# Mutating a minibinder against adenine phosphoribosyltransferase

The target was adenine phosphoribosyltransferase: MYSDPMAKKLEDYVTSIPDYPKKGVLFRDITTIIDSPEGLHMAVDGLAEKLKGVDFDLVIGTEARGFVFGAPVAYIMNKGFVLARKKGKLPRETVSETYDLEYGSATLEMHKDSIKPGQKVVIVDDLIATGGTTKAVINLIEKLGGKVEKIVFVMELAGFDARNKTLKGYDVDALLSYPGL

The starting minibinder was: DFTPDMTYEEFEKYMIRVVAAFVNENGIDDFDPDELADALRKTLKKIKKVNPEAVEYLKEDFKDLL

In silico complex, binder last:
């Protein structure tokens, strides 16, 4: 596979905002990926390519940016799509998981009937930093008897080292990996 | 975790790490300033157990987010 050095790459569509909201913080803004037809195609197609050959039934996306990438991936791969949402947003019976983050705790929910025991799932999201949200989604899937086959992100902030810590033991991949925080 | 021999710079770097994780994981679509402030206050509470003096300087340094 060849890359054209004159062609745009996925990283060209990422907007990085230094010193936001505090000096020393680098914010990775994915809206410039999404608002570009080329950027959006690169991201969605790249995620689907990472999942090629994986045996799974469902894509799980996390609110809200995981929905943006997860639903199109599920569509092109002919899979079902399941929502993981913050507490209180889903009607009907749910399972919930409260998880600890370096900066606090939060609760995620999924419909109790969204995953049947033995179903194989993949997780799609835009970005991984600490991995805490992703771990909560894993726990929800496993509570319902699902099996997580692969976890893919558009971007990884490798300085947090989530793949070797919080997500140790899972098959994790990212389209872009940034050193540092 | 935090130890008494950590420098102010090391505490400050950890505070920055908390902000970076929060803003990138929540994004512009789900950024709640009150939740960020709460996260920073929890971190300051942990630092206070080993270095109360650093907390007073960190509160001033991060006051726009607290």
């Amino acid at each position: 596979m060849y890359s054209d050095p004159m062609a745009k790459k996925l990283e060209d569509y990422v907007t990085s905002i230094p010193d936001y909201p505090k000096k020393g913080v680098l914010f990775r803004d994915i809206t410039t990926i999404i608002d570009s037809p080329e950027g959006l195609h690169m991201a969605v197609d790249g995620l689907a390519e990472k999942l090629k050959g994986v045996d799974f039934d469902l894509v799980i996306g996390t609110e809200a940016r995981g929905f943006v990438f997860g639903a199109p991936v599920a569509y092109i791969m002919n899979k079902g799509f399941v929502l993981a949402r913050k507490k209180g947003k889903l009607p009907r019976e749910t399972v919930s998981e409260t998880y600890d983050l370096e900066y606090g705790s939060a609760t995620l929910e999924m419909h109790k009937d969204s995953i049947k025991p033995g179903q194989k799932v993949v997780i799609v999201d835009d970005l991984i930093a600490t991995g805490g949200t992703t771990k909560a989604v894993i726990n929800l899937i496993e509570k319902l008897g699902g099996k997580v086959e692969k976890i893919v992100f558009v971007m990884e902030l490798a300085g947090f080292d989530a793949r070797n810590k919080t997500l140790k033991g899972y098959d994790v991949d990212a389209l872009l990996s940034y050193p540092g925080l | 975790d935090f130890t008494p021999d950590m420098t102010y710079e090391e505490f400050e770097k950890y505070m920055i790490r908390v902000v970076a994780a929060f803003v990138n994981e929540n994004g512009i679509d789900d950024f709640d300033p009150d939740e960020l402030a709460d996260a920073l206050r929890k971190t300051l509470k942990k630092i206070k157990k080993v270095n109360p003096e650093a907390v007073e300087y960190l509160k001033e340094d991060f006051k726009d987010l607290l």

All structures and binding effects described here were computed rather than measured.

## Helix 1 and the Lys22 contact

The first mutant was V23I/D29E. The binder's Val23, in helix 1, packed against target Pro21 and Phe27, and its loop residue Asp29 formed a salt bridge with target Arg65. The mutant was predicted to bind about as tightly as the starting design, which remained the baseline. Ile23 also reached target Tyr20, but Glu29 lost the bridge, so the effects may have cancelled.

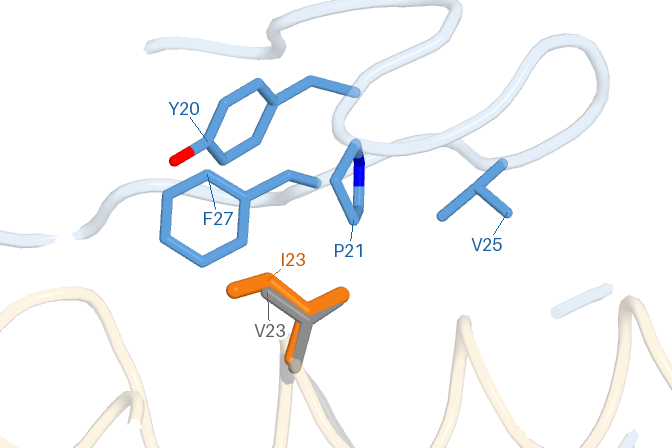
V23I beside target Tyr20, Pro21, Val25 and Phe27, with the old side chain gray, the new one orange and the target blue. Throughout, dashed lines are the polar contacts of just the one model drawn; the discussion ignores those that don't recur across predictions.

T43D/F62E changed Thr43, which had no steady target contact, and Phe62, which lay against target Lys22 from helix 3. The prediction was a large loss. Glu62 paired with Lys22, but the binder's Asp61 lost its bonds to that lysine. An aromatic ring may hold the lysine's hydrocarbon stem better than another charge does.

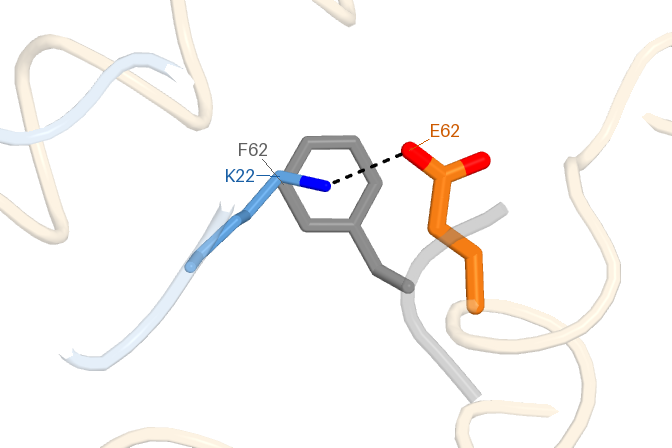
F62E beside target Lys22.

## The helix 1 face and its neighbors

In Y14R/N24M/E25T, the original Tyr14 grazed target Glu102, Asn24 hydrogen-bonded to the backbone of target Leu26 and Arg28, and Glu25 bonded to target Arg65, Tyr103 and Thr130. Engineered into the baseline, these mutations loosened predicted binding. Arg14 gained a salt bridge to Glu102, but Met24 could not make the side-chain hydrogen bonds and Thr25 made only glancing contacts. Those losses probably outweighed the bridge.

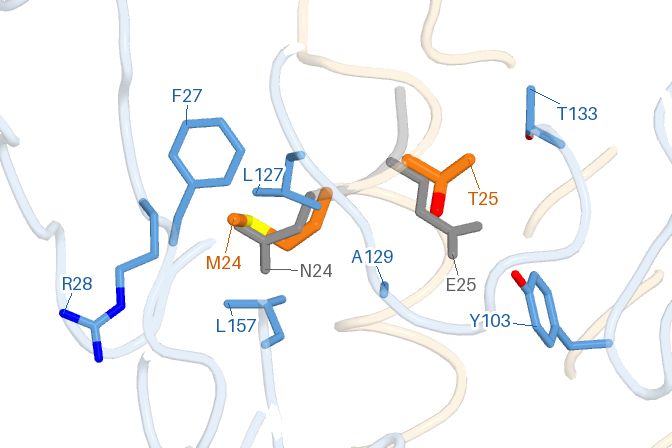
N24M/E25T among target Phe27, Arg28, Tyr103, Leu127, Ala129, Thr133 and Leu157.

F22Y/F31Y added hydroxyls to Phe22, which packed against target Tyr103, and loop residue Phe31, which brushed target Tyr20. Predicted affinity improved, and this mutant became the baseline. Tyr22 had no steady target contact and Tyr31 only skimmed target Tyr20 and Pro21, so the contacts did not explain the gain.

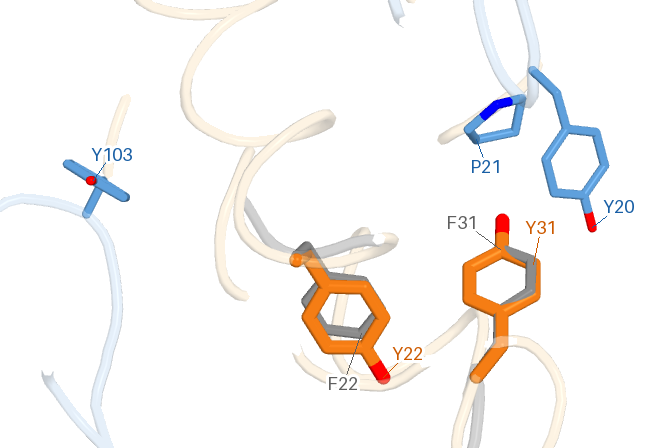
F22Y/F31Y with target Tyr20, Pro21 and Tyr103.

A21G/L65A trimmed Ala21, which rested on target Tyr103 and Phe160, and Leu65, which covered target Pro21 and Lys22 from helix 3. Introducing the pair lowered predicted binding. Gly21 barely reached the target and Ala65 lost steady contact. Less nonpolar packing was a likely cause, and glycine can also destabilize a helix.

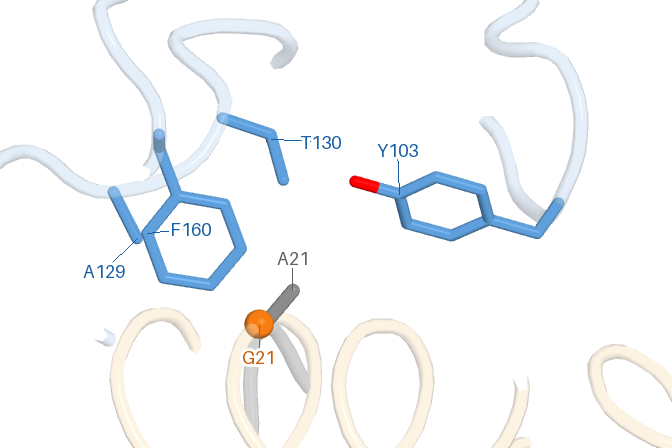
A21G near target Tyr103, Ala129, Thr130 and Phe160.

N24H/I28R/D30N replaced the backbone-binding Asn24 and two loop residues: Ile28, against target Phe27, and Asp30, paired with target Lys86. For this mutant, predicted binding deteriorated sharply. The binder shifted, His24 lacked the backbone hydrogen bonds and Asn30 lost the salt bridge, although Arg28 packed against target Tyr20 and Phe27. Any of the mutations could have caused the shift.

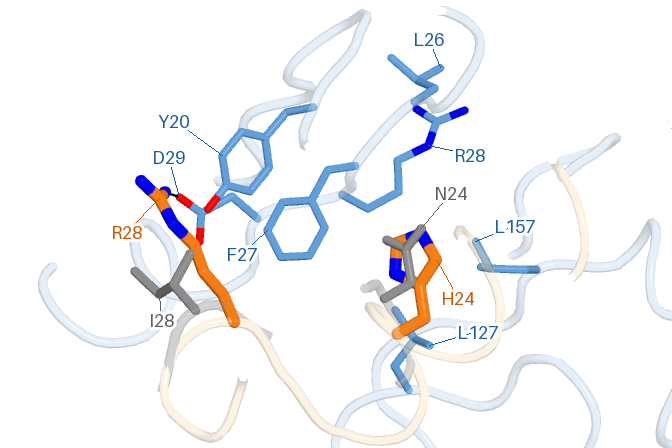
N24H/I28R near target Tyr20, Leu26, Phe27, Arg28, Leu127 and Leu157.

## Helix 2 and the Phe27 region

D1E/L36M/A39M altered Asp1, which had no steady target contact, and helix 2 residues Leu36 and Ala39, which grazed target Pro21 and Tyr103 respectively. The resulting binder was predicted to be about as tight as the baseline and was not kept. Met39 packed against Tyr103 while the other contacts stayed marginal or absent, suggesting that extra packing at this edge was worth little.

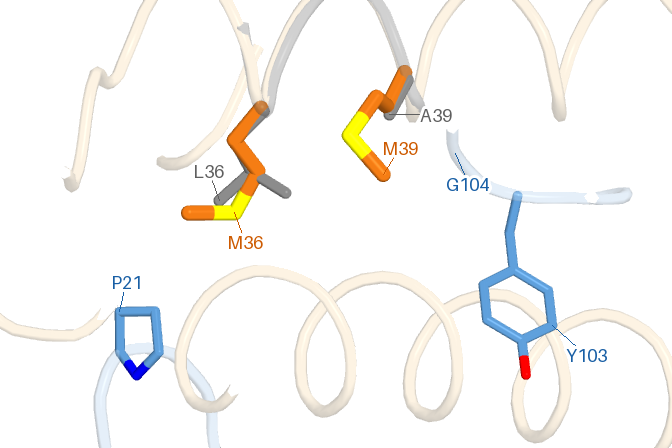
A39M/L36M with target Pro21, Tyr103 and Gly104.

N24I/D29E revisited Asn24, bonded to the backbone of target Leu26 and Arg28, and Asp29, paired with target Arg65. The computed verdict was a large loss. Glu29 kept the salt bridge this time, while Ile24 packed against target Leu127, Ala129, Leu157 and Phe160 without bonding to Leu26 or Arg28. Nonpolar contact apparently could not replace those hydrogen bonds.

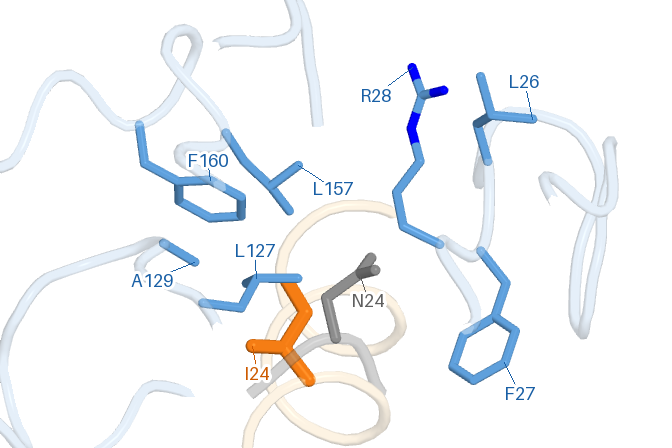
N24I among target Leu26, Phe27, Arg28, Leu127, Ala129, Leu157 and Phe160.

A39P/K46Y changed two helix 2 residues: Ala39, at the edge of target Tyr103, and Lys46, without steady target contact. These mutations weakened predicted binding. Pro39 packed against Tyr103 and Tyr46 remained unengaged, while the binder's Glu25 lost its packing against target Thr130. Proline lacks a backbone NH and may have distorted the helix.

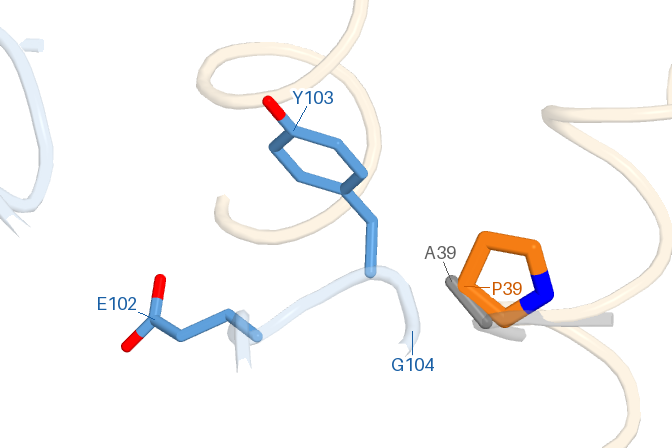
A39P near target Glu102, Tyr103 and Gly104.

V23I/I28A/A39I modified Val23, against target Tyr20, Pro21 and Phe27; Ile28, also against Phe27; and Ala39, grazing target Tyr103. Modelled affinity improved, making this the new baseline. All three positions kept their partners, and the binder's Tyr14 gained packing and a hydrogen bond with target Glu102. The binder may have settled into a better fit, but no mutation could be credited alone.

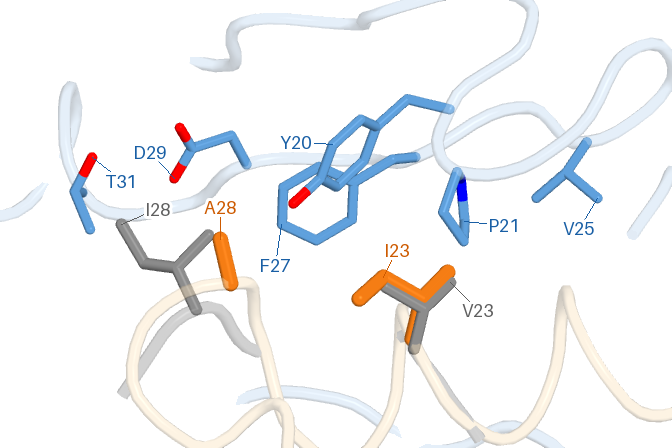
V23I/I28A near target Tyr20, Pro21, Val25, Phe27 and Thr31.

## The Leu127 and Thr130 region

N24Q/K42R/V55A lengthened Asn24, which bonded to the target backbone and packed against target Phe27, Leu127 and Leu157. It also changed Lys42 and Val55, neither in steady target contact. Introducing these mutations greatly lowered predicted binding. Gln24 kept the hydrogen bonds but lost Leu127, and the binder's Ile16 left target Lys22 and Val25. The longer amide may have displaced helix 1, or Ala55 may have loosened the fold.

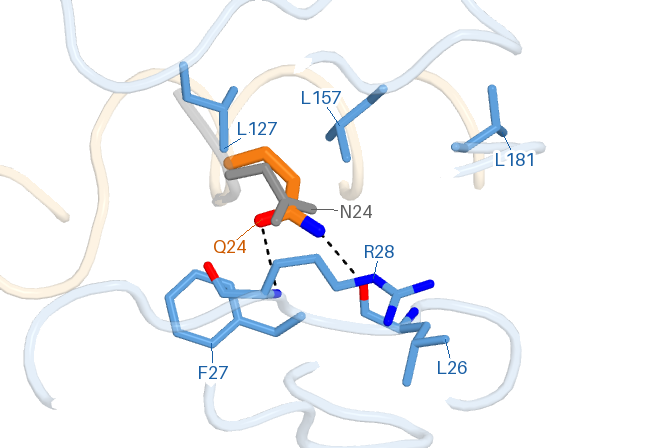
N24Q among target Leu26, Phe27, Arg28, Leu127, Leu157 and Leu181.

A21S/E25S/D30R replaced Ala21, against target Phe160; Glu25, hydrogen-bonded to target Arg65 and Thr130; and Asp30, by then only near target Lys86. Predicted binding deteriorated severely. The complex could not be modelled with confidence, so new contacts could not be read. As with Thr25 earlier, a short side chain may have been unable to reach Thr130.

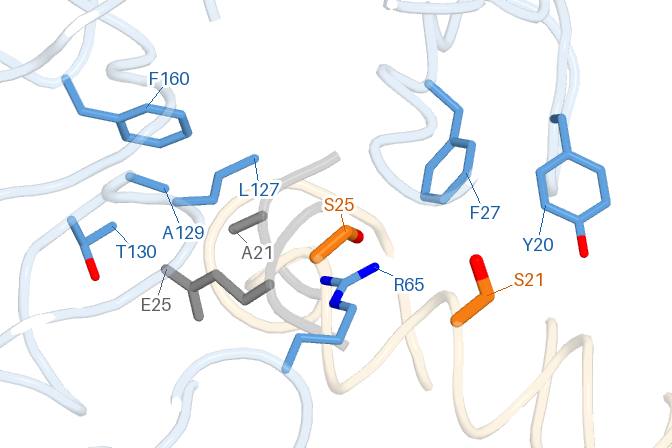
E25S/A21S with target Arg65, Ala129, Thr130 and Phe160.

## Helix 3 and both ends of the helix 1 face

I23M/F62L exchanged Ile23, against target Tyr20, Pro21 and Phe27, and Phe62, against target Lys22. The resulting binder was predicted to be far looser than the baseline. Both new residues kept those partners, but the binder's Ile16 moved from target Lys22 and Val25 to Gly24. This suggested that shape mattered as well as hydrophobicity.

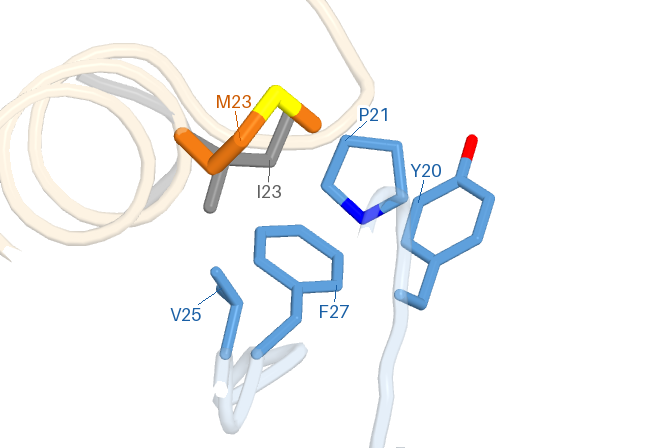
I23M beside target Tyr20, Pro21, Val25 and Phe27.

R17G/A21K/F62W changed Arg17, which bonded to target Tyr103 and Gly159 and packed against Phe160 and Leu181, along with Ala21, against target Phe160, and Phe62, against target Lys22. The prediction was a loss. Gly17 gave up nearly all of arginine's contacts, a plausible cause, although Lys21 added packing against target Thr130 and Trp62 stayed on Lys22.

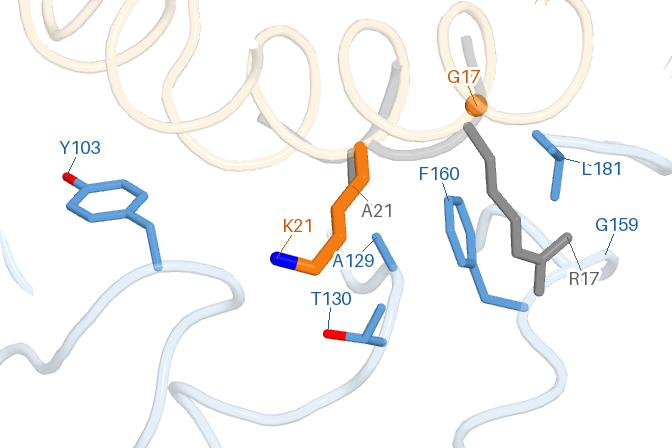
R17G/A21K near target Tyr103, Thr130, Gly159, Phe160 and Leu181.

G27W/F62E replaced loop residue Gly27, which skimmed target Phe27 and Arg65, and again Phe62, against target Lys22. In the baseline, this pair markedly loosened predicted binding. Trp27 packed against target Phe27, Thr31 and Arg65, and Glu62 paired with Lys22. Both Glu62 mutants fared badly, casting suspicion on that mutation, though the loop may also have needed glycine's flexibility.

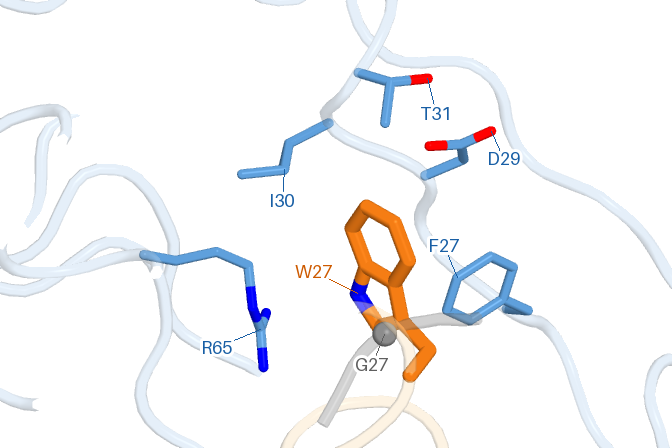
G27W near target Phe27, Thr31 and Arg65.

A20S/N24H changed Ala20, which lightly touched target Val25, Phe160 and Leu181, and the backbone-binding Asn24. Predicted affinity held about steady, and the baseline stayed. Ser20 hydrogen-bonded to the Leu181 backbone. Unlike in the earlier histidine mutant, His24 kept both the bonds to target Leu26 and Arg28 and the packing against Leu127, which may explain why it was tolerated here.

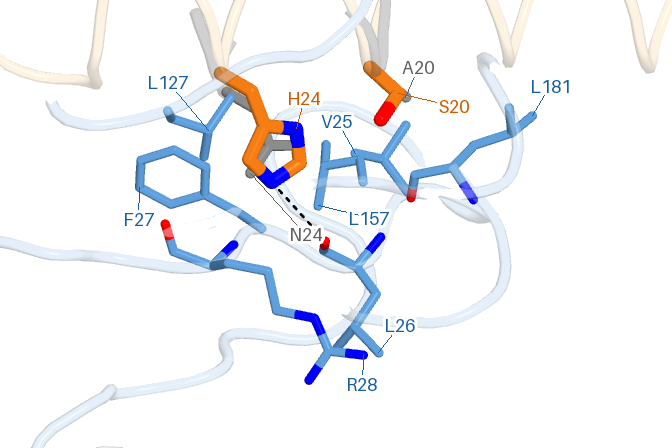
N24H/A20S among target Val25, Leu26, Phe27, Arg28, Leu127, Leu157 and Leu181.

## What the target wants

The best design carried F22Y/V23I/I28A/F31Y/A39I, had a confidently modelled interface and was predicted to bind more tightly than the start: DFTPDMTYEEFEKYMIRVVAAYINENGADDYDPDELADILRKTLKKIKKVNPEAVEYLKEDFKDLL

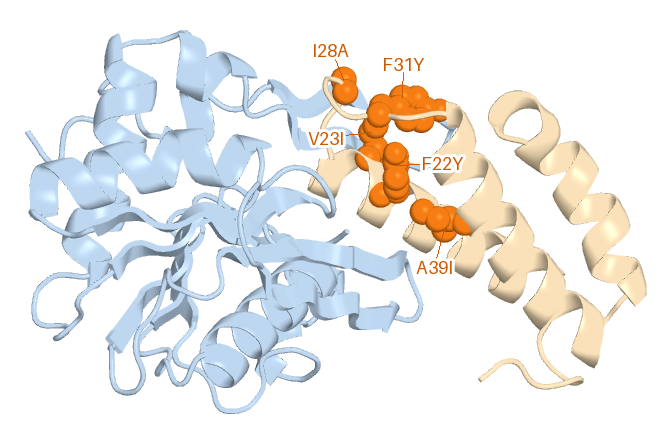
The final complex, with the target pale blue, the binder pale orange and side chains that differ from the start as orange spheres.

Because mutations came in groups, preferences at single positions remained inferences. The predictions favored an interface carried by helix 1. Position 24 needed a polar side chain that bonded to the backbone of target Leu26 and Arg28 while packing against Leu127, as asparagine did and histidine could. Glu25 reached target Thr130, Arg17 spanned target Tyr103 to Leu181, and Tyr14 engaged target Glu102.

Around these, the predictions favored nonpolar Ile16, Val19 and Ile23 on the target surface from Tyr20 to Phe27, and alanine at position 21 against target Phe160. Asp29 paired with target Arg65, while Asp61, Phe62 and Leu65 held target Lys22. The gains came from modest changes around these anchors.

The predictions disfavored mutants with a nonpolar or glutamine residue at position 24, a shortened residue 25, any tested replacement of Phe62, or glycine or proline introduced into a helix. New salt bridges did not rescue mutants that lost established contacts.